The starting design is an antibody Fv, a paired VH and VL, modelled against an F5/8 type C domain-containing protein from Planctomycetota. All structures and binding effects described here were computed; none was measured.

Target sequence: MQHVTIDLGEEHEIYAVVLWHFHKQARVYFDVIVQVAKDKDFIDSVTVFNNDIDNSAGQGVGEDMHYVETNEGLLIDAKGVRGRYVRCYSNGNSANDLNHYIEVEVWGK

Starting design: VH: QVQLQESGPGLVAPSQSLSITCTVSGFSLTDRFINWVRQPPGKGLEWLGMILSKGRTAYNSALKSRLSISKDNSKSQVFLKMNSLHTDDTARYYCARLKRTQLDYWGQGTTLTVSS VL: DIVLTQSPASLSASVGETVTITCRASGNLYYVLAWYQQKQGKSPQLLVYSASKLADGVPSRFSGSGSGTQYSLKINSLQPEDFGSYYCQHQLGTSMTFGGGTKLEIK

Predicted structure:
Amino acid sequence: MQHVTIDLGEEHEIYAVVLWHFHKQARVYFDVIVQVAKDKDFIDSVTVFNNDIDNSAGQGVGEDMHYVETNEGLLIDAKGVRGRYVRCYSNGNSANDLNHYIEVEVWGK
Amino acid sequence: QVQLQESGPGLVAPSQSLSITCTVSGFSLTDRFINWVRQPPGKGLEWLGMILSKGRTAYNSALKSRLSISKDNSKSQVFLKMNSLHTDDTARYYCARLKRTQLDYWGQGTTLTVSS
Amino acid sequence: DIVLTQSPASLSASVGETVTITCRASGNLYYVLAWYQQKQGKSPQLLVYSASKLADGVPSRFSGSGSGTQYSLKINSLQPEDFGSYYCQHQLGTSMTFGGGTKLEIK
């Protein structure tokens, strides 16, 4: 299980997050969790995507479906949640245990 | 220890309804998805549907109109209901636990015979 | 929905032989393919997940491989306890499917 955190510098109204893993071929990524917080320690964070259906990361039980990630990435509707920090967890993929390089785009006001 | 155990009526008449119970132990139904799978005598496995940790359901599209899956988290029980039974519904019925995209623990199964 | 076609439907082999069972899909599975063993009168048990990873406690004589639309289960040096039926399975989103099965019988 690995994660990356992005500091947006100030609070924003976030309506979309797009997430990519580096890969040559499309594959399914496991235990993908995306959280938004106002605080750098993620106190009172909001989860906007979670397919960790057995809570192996301890970040809450997810009900989002497993997805095939292509070079177009994963588009997440963040529904206008306000926050400054965005954190993305990942725990391997259908081909291997590597998370690869993770890139995140955040769209908001 | 993770365990799943099915119990049901054994024999049911055509056109009646089926209710089978899956009782689980060693984990919480709030933390796992449970699937139902059946196997007619001498034949292969057929996925029926699942219930997610927070209670949402999904069904095999060919059987969706006759199926209902529910659960009682406090009793550690999952329920499969099937209406309008045919003799073709004669099978062994299993519940099984989902881990990512596969079924890691299965019950022993319970046999349903649909006969006059 | 994805359709999984297993071959052969049945297979006879002797203890000590090596056998290969195949699972062909109607679309790309992206390695999301599991194999189950079902001994006669018993429930299925997970053998392989993610195409090639062995479930806990599964002997190393079992191996899975494949990509795209074609996957295989290989059993080296068959033991008496390996006879039974084998099923491949795919799940993505809210849909799960099984192959038709392969019955492995003692020669």

Residues are numbered sequentially along each chain shown, not by an antibody numbering scheme. The Fv sat across several target loops. VH lay over Ile53, Asp54 and Glu63, with Arg100 reaching Phe30, Asp31 and the backbone of Asn91. VL covered Ala26, Val28, Met65, His66, Val68, Ser94 and Ala95, and its Lys53 paired with Asp97. Each candidate below was built from the running best at that point and compared with it.

## Candidate 1: VH 32 and VL 93

The swaps were VH arginine 32 to lysine and VL glycine 93 to tyrosine. Arg32 rested against target Asp54, while Gly93 lay near Met65 and His66 with only slight contact. The pair was expected to be a weaker binder, so the starting design remained the running best. The new complex was not modelled reliably enough to read its contacts. Tyrosine's bulk, placed where glycine had sat close to the target, may have been hard to fit.

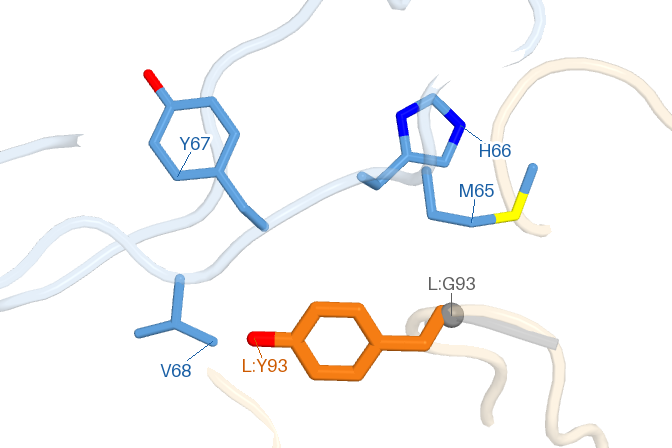
VL glycine 93 to tyrosine near target Met65, His66, Tyr67 and Val68, with the old side chain gray, the new one orange and the target blue. Dashes in these pictures mark polar contacts in a single prediction; a bond that most other predictions lack is treated as absent in the text.

## Candidate 2: VH 54 and VL 50

Here VH lysine 54 went to serine and VL serine 50 to arginine. Lys54 lay against Glu63 and bonded to it through its own backbone; Ser50 had only marginal contact with Phe30 and Ser94. Together the swaps were predicted to improve binding, and this became the running best. Ser54 kept the backbone bond and added a side-chain hydrogen bond to Glu63. Arg50 formed a salt bridge with Asp97, touched Asn96 and bonded to the backbone of Asn93, Ser94 and Asn96. Opposite charges at Asp97 may have contributed, though the two swaps were not separated.

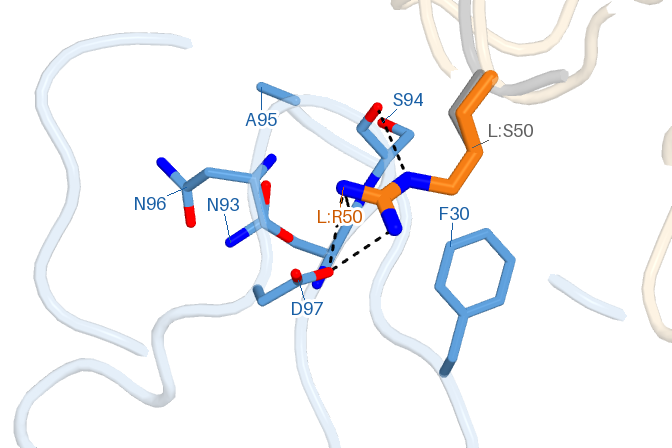
VL serine 50 to arginine beside target Phe30, Asn93, Ser94, Ala95, Asn96 and Asp97.

## Candidate 3: VH 31, VH 33 and VL 94

Three swaps came together: VH aspartate 31 to glutamate, VH phenylalanine 33 to tyrosine and VL threonine 94 to glutamate. Asp31 skirted Ile53, Asp54 and Val61; Phe33 lay on Ile53 and Glu63; Thr94 sat on Met65. Binding was predicted to be essentially unchanged, and the running best stayed in place. Tyr33 kept Ile53, lost its contact with Glu63 and gained a hydrogen bond to the backbone of Gly62. The other two positions kept their old contacts, so the modest rearrangement is consistent with the flat result.

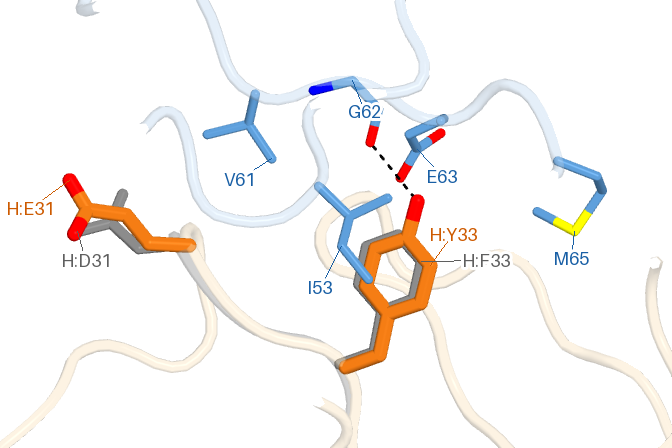
VH phenylalanine 33 to tyrosine and aspartate 31 to glutamate near target Ile53, Val61, Gly62, Glu63 and Met65.

## Candidate 4: VH 33, VH 53 and VL 50

VH phenylalanine 33 to tyrosine returned, joined by VH serine 53 to alanine and VL arginine 50 to threonine. Phe33 still covered Ile53 and Glu63, Ser53 bonded to Glu63 through both backbone and side chain, and Arg50 held its contacts around Asp97. This trio was expected to help, and it became the running best. Tyr33 again bonded to the Gly62 backbone, Ala53 had only a light touch on Val61, and Thr50 moved onto Phe30. Since several polar contacts disappeared, the listed contacts do not explain the gain. They do suggest that Arg50's salt bridge was dispensable.

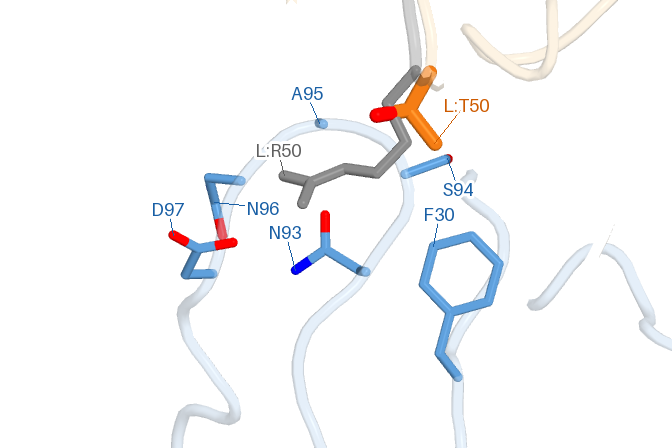
VL arginine 50 to threonine near target Phe30, Asn93, Ser94, Ala95, Asn96 and Asp97.

## Candidate 5: VH 101 and VL 92

VH threonine 101 to serine was paired with VL leucine 92 to tryptophan. Thr101 contacted His66, and Leu92 bridged Val28 and His66. The pair was expected to be a much weaker binder and was not carried forward. No trustworthy contacts could be read from the new model. Tryptophan may simply have been too large for leucine's place.

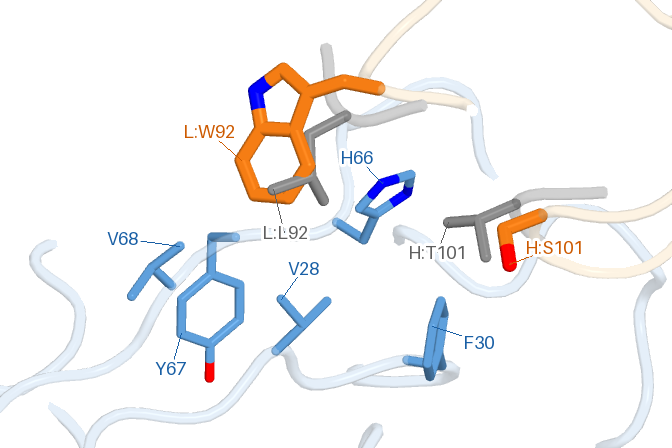
VL leucine 92 to tryptophan and VH threonine 101 to serine near target Val28, Phe30, His66, Tyr67 and Val68.

## Candidate 6: VH 53 and VL 92

VH alanine 53, lightly touching Val61, became glycine, and VL leucine 92, resting on Val28 and His66, became tyrosine. These swaps were predicted to impair binding, leaving the running best unchanged. Gly53 had only slight contact with Glu63, while Tyr92 contacted His66 and Tyr67 but no longer Val28. VH Asp31 gained contact with Val61. Tyrosine's larger, more polar side chain may suit this spot less well than leucine.

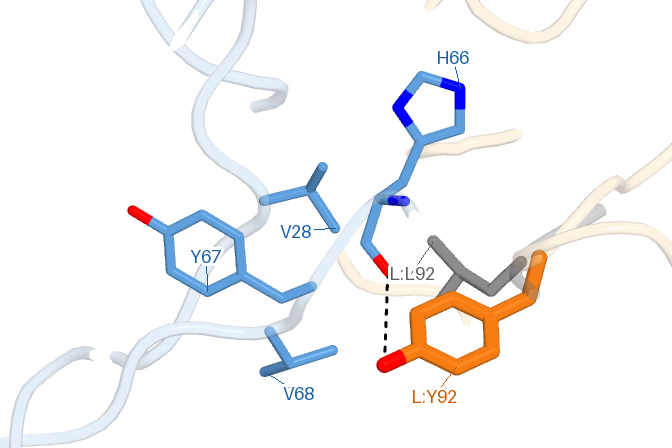
VL leucine 92 to tyrosine among target Val28, His66, Tyr67 and Val68.

## Candidate 7: VH 33, VH 100 and VL 30

The swaps were VH tyrosine 33 to tryptophan, VH arginine 100 to serine and VL tyrosine 30 to arginine. Tyr33 held Ile53 and the Gly62 backbone. Arg100 touched Phe30, formed a salt bridge with Asp31 and bonded to the Asn91 backbone. Tyr30 covered Ala26, Arg27 and Val68, with its own backbone bonded to Ser94. The combination was expected to hurt badly, so the running best held. Its interface could not be modelled with confidence. Serine cannot replace Arg100's charge opposite Asp31, which is one plausible cost among three swaps.

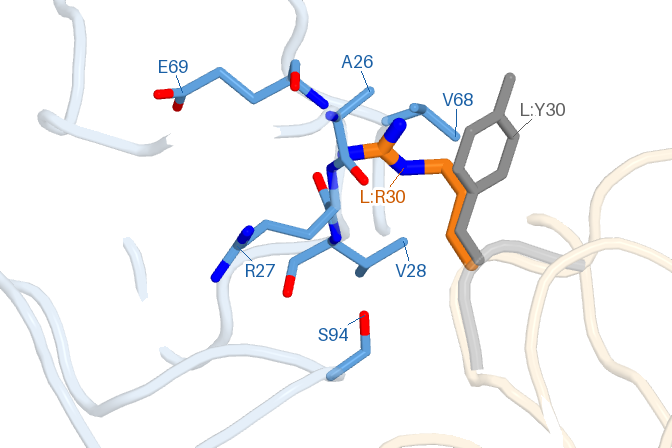
VL tyrosine 30 to arginine, laid onto the earlier design's pose, near target Ala26, Arg27, Val28, Val68, Glu69 and Ser94.

## Candidate 8: VL 32 and VL 94

Both swaps fell in VL: valine 32 to arginine and threonine 94 to histidine. Val32 sat against Val28, and Thr94 against Met65. A large loss was predicted: the pair was expected to be a far weaker binder, and it was set aside. The contacts could not be resolved reliably. A charged arginine is probably a poor replacement for valine beside another valine.

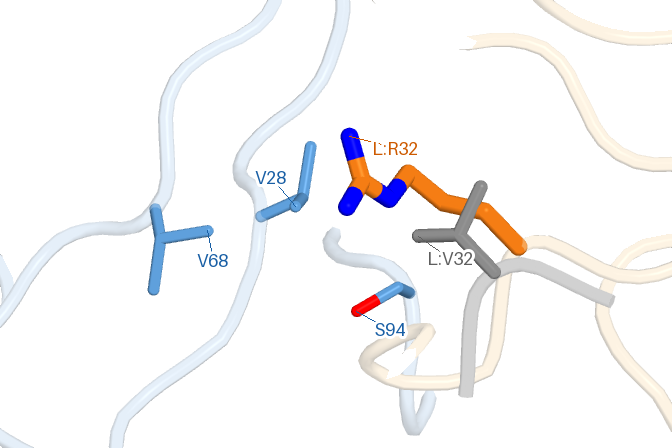
VL valine 32 to arginine near target Val28, Val68 and Ser94.

## Candidate 9: VH 99, VH 101 and VL 92

VH lysine 99 to histidine, VH threonine 101 to histidine and VL leucine 92 to valine were made together. Lys99 only grazed Asp54, Thr101 met His66, and Leu92 covered Val28 and His66. The trio was predicted to impair binding severely and was not kept. Again, the modelled interface was too uncertain to interpret. Valine is shorter than leucine and histidine bulkier than threonine, so altered fit around His66 is a reasonable suspicion.

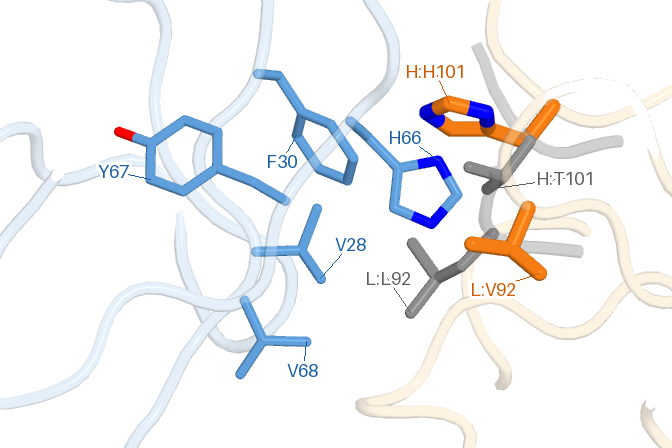
VL leucine 92 to valine and VH threonine 101 to histidine near target Val28, Phe30, His66, Tyr67 and Val68.

## Candidate 10: VH 32, VH 56 and VL 31

This candidate took VH arginine 32 to glycine, VH arginine 56 to tryptophan and VL tyrosine 31 to arginine. Arg32 lay on Asp54, Arg56 formed a salt bridge with Glu63, and Tyr31 rested on Ser94 and Ala95. It was expected to be a much weaker binder, and the running best stood. Neither Gly32 nor Trp56 held a steady target contact. Arg31 touched Ser94 and bonded to its backbone but lost Ala95. Elsewhere, Thr50 shifted from Phe30 to Ser94 and Asp31 reached Val61. Losing two arginines beside acidic residues probably mattered.

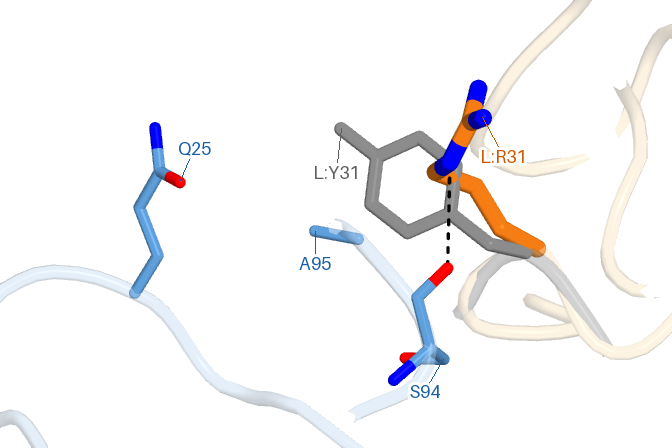
VL tyrosine 31 to arginine near target Gln25, Ser94 and Ala95.

## Candidate 11: VH 33 and VL 30

VH tyrosine 33 to histidine was combined with VL tyrosine 30 to arginine. Tyr33 contacted Ile53 and the Gly62 backbone; Tyr30 spanned Ala26, Arg27 and Val68 and bonded to Ser94 through its backbone. The swaps were expected to hurt, and neither was carried forward. His33 reproduced the old contacts. Arg30 kept Ala26, Val68 and the Ser94 bond, gained a bond to the Ala26 backbone and lost Arg27. Thr50 also reached Ser94, and VL Gly93 formed a backbone bond with His66. Like charges near Arg27 may have offset these gains.

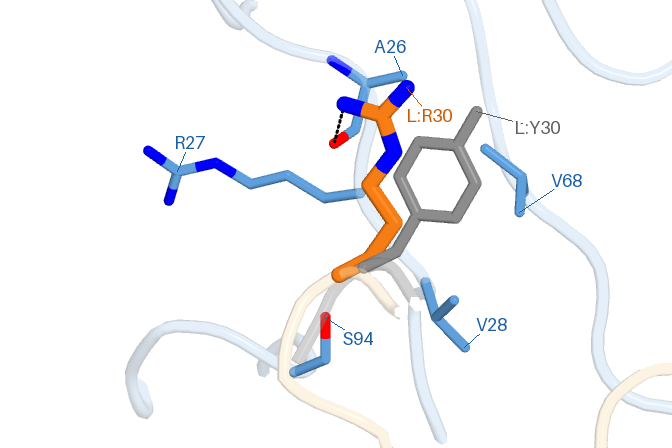
VL tyrosine 30 to arginine near target Ala26, Arg27, Val28, Val68 and Ser94.

## Candidate 12: VH 52, VL 31 and VL 91

VH leucine 52 to histidine, VL tyrosine 31 to tryptophan and VL glutamine 91 to glycine formed the next set. Leu52 had slight contact with Glu63, Tyr31 lay on Ser94 and Ala95, and Gln91 had no steady target contact. The set was predicted to improve binding and became the running best. His52 formed a hydrogen bond to Glu63, while Trp31 extended over Gln25 and Arg27 as well as Ser94 and Ala95. Ala53 settled on Val61; Leu92 gained backbone bonds to His66 but lost Val28. Tryptophan's larger aromatic surface may have helped, although its share cannot be isolated.

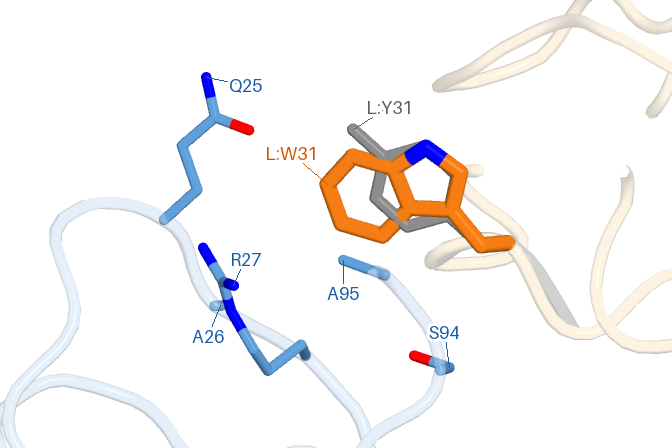
VL tyrosine 31 to tryptophan over target Gln25, Ala26, Arg27, Ser94 and Ala95.

## Candidate 13: VH 32, VH 54 and VH 98

All three swaps were in VH: arginine 32 to asparagine, serine 54 to phenylalanine and leucine 98 to tryptophan. Arg32 rested on Asp54, Ser54 bonded to Glu63, and Leu98 lay on Ile53. Binding was predicted to be greatly impaired, so the running best was retained. Asn32 lost Asp54. Phe54 touched Val61 and Glu63 without the hydrogen bond, and Trp98 stayed on Ile53. His52 left Glu63 for Met65, Ala53 lost Val61, and Asp31 gained it. Arg100 exchanged its Asn91 bond for a backbone bond to His66. The loss of polar contacts at Glu63 is a likely contributor.

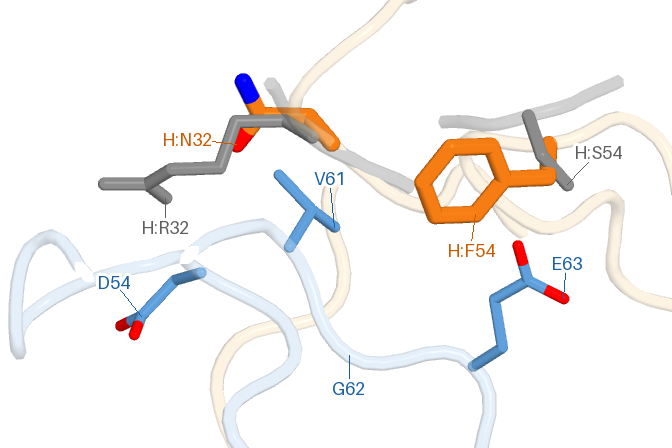
VH serine 54 to phenylalanine and arginine 32 to asparagine near target Asp54, Val61, Gly62 and Glu63.

## Candidate 14: VH 56 and VL 30

VH arginine 56, now only lightly touching Glu63, became phenylalanine. VL tyrosine 30, on Ala26, Arg27 and Val68 with a backbone bond to Ser94, became methionine. This candidate was expected to be a weaker binder, and the running best did not change. Both new residues kept the contacts of the old ones, so the contacts do not explain the loss.

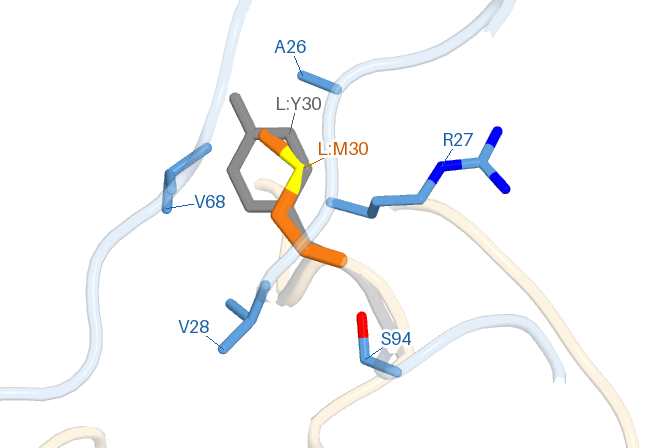
VL tyrosine 30 to methionine near target Ala26, Arg27, Val28, Val68 and Ser94.

## Candidate 15: VH 54, VL 31 and VL 50

VH serine 54 to lysine, VL tryptophan 31 to tyrosine and VL threonine 50 to serine were tried together. Ser54 bonded to Glu63, Trp31 covered Gln25, Arg27, Ser94 and Ala95, and Thr50 touched Phe30 and Ser94. The swaps were predicted to impair binding and were not adopted. Lys54 contacted Val61 and Glu63 and bonded to the Val61 backbone. Tyr31 lost Gln25 and Arg27, and Ser50 had only faint contact. VL Tyr30 lost Arg27 and Leu92 lost a backbone bond to His66, while Arg100 gained one there. The smaller VL side chains may have given up useful contact area.

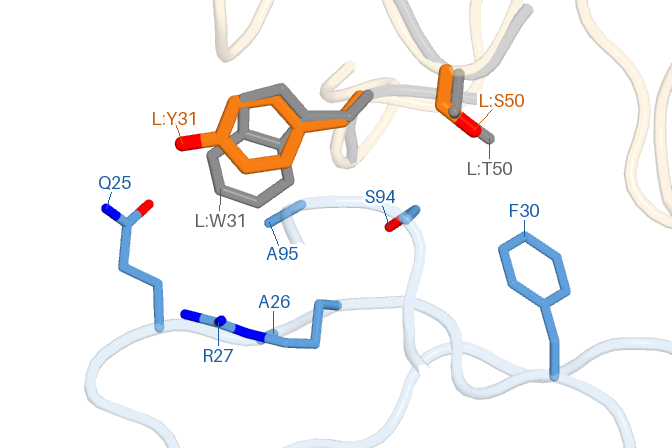
VL tryptophan 31 to tyrosine and threonine 50 to serine near target Gln25, Ala26, Arg27, Phe30, Ser94 and Ala95.

## The final design

Candidate 12 finished as the overall best and was predicted to bind far more strongly than the starting design. It carried VH Tyr33, His52, Ala53 and Ser54, and VL Trp31, Thr50 and Gly91.

Final design: VH: QVQLQESGPGLVAPSQSLSITCTVSGFSLTDRYINWVRQPPGKGLEWLGMIHASGRTAYNSALKSRLSISKDNSKSQVFLKMNSLHTDDTARYYCARLKRTQLDYWGQGTTLTVSS VL: DIVLTQSPASLSASVGETVTITCRASGNLYWVLAWYQQKQGKSPQLLVYTASKLADGVPSRFSGSGSGTQYSLKINSLQPEDFGSYYCQHGLGTSMTFGGGTKLEIK

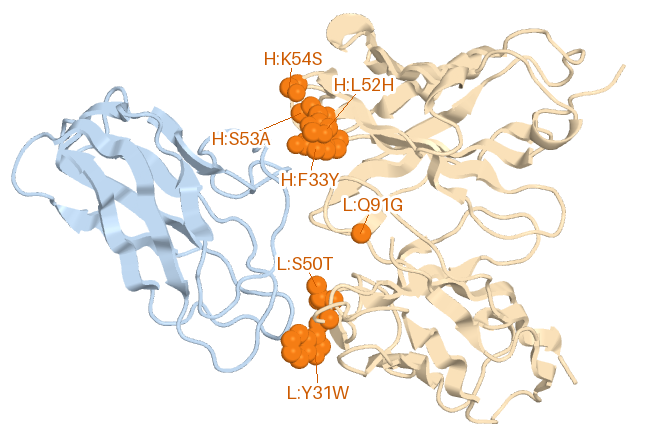
The whole final complex, with the target pale blue, the binder pale orange and the side chains that differ from the start shown as orange spheres.

## What this target wants from a binder

Every swap was tested in company, so these lessons describe what the predictions favored, not proven effects of single residues.

Around Glu63, the predictions favored small or polar VH side chains: Ser54 and His52 both bonded to it in the final design. Phenylalanine and lysine at 54 each appeared in weaker candidates. Beside them, Ala53 was favored over glycine, and Tyr33 joined Ile53 to the Gly62 backbone. Tryptophan or histidine at 33 came with predicted losses.

Arginine was favored at VH 32, beside Asp54, and at VH 100, which paired with Asp31. No replacement at either position appeared in an improved candidate. The same held for Thr101, near His66, and Leu98, on Ile53.

On VL, a broad aromatic residue at 31 suited the surface formed by Gln25, Arg27, Ser94 and Ala95, with tryptophan favored over tyrosine and arginine. Tyr30 was favored over arginine and methionine. Val32, against Val28, and Leu92, at His66, call for compact hydrophobic side chains; larger, shorter or charged alternatives tried there all came with predicted losses. Threonine served well at 50, where a charge was not essential. Lys53, opposite Asp97, was never varied and is a sensible contact to keep.

The swaps to avoid first are arginine at VL 30, 31 or 32, bulk at VL 92 or 93, and loss of the VH arginines at 32 and 100. Testing swaps singly would show which of these cautions truly stand.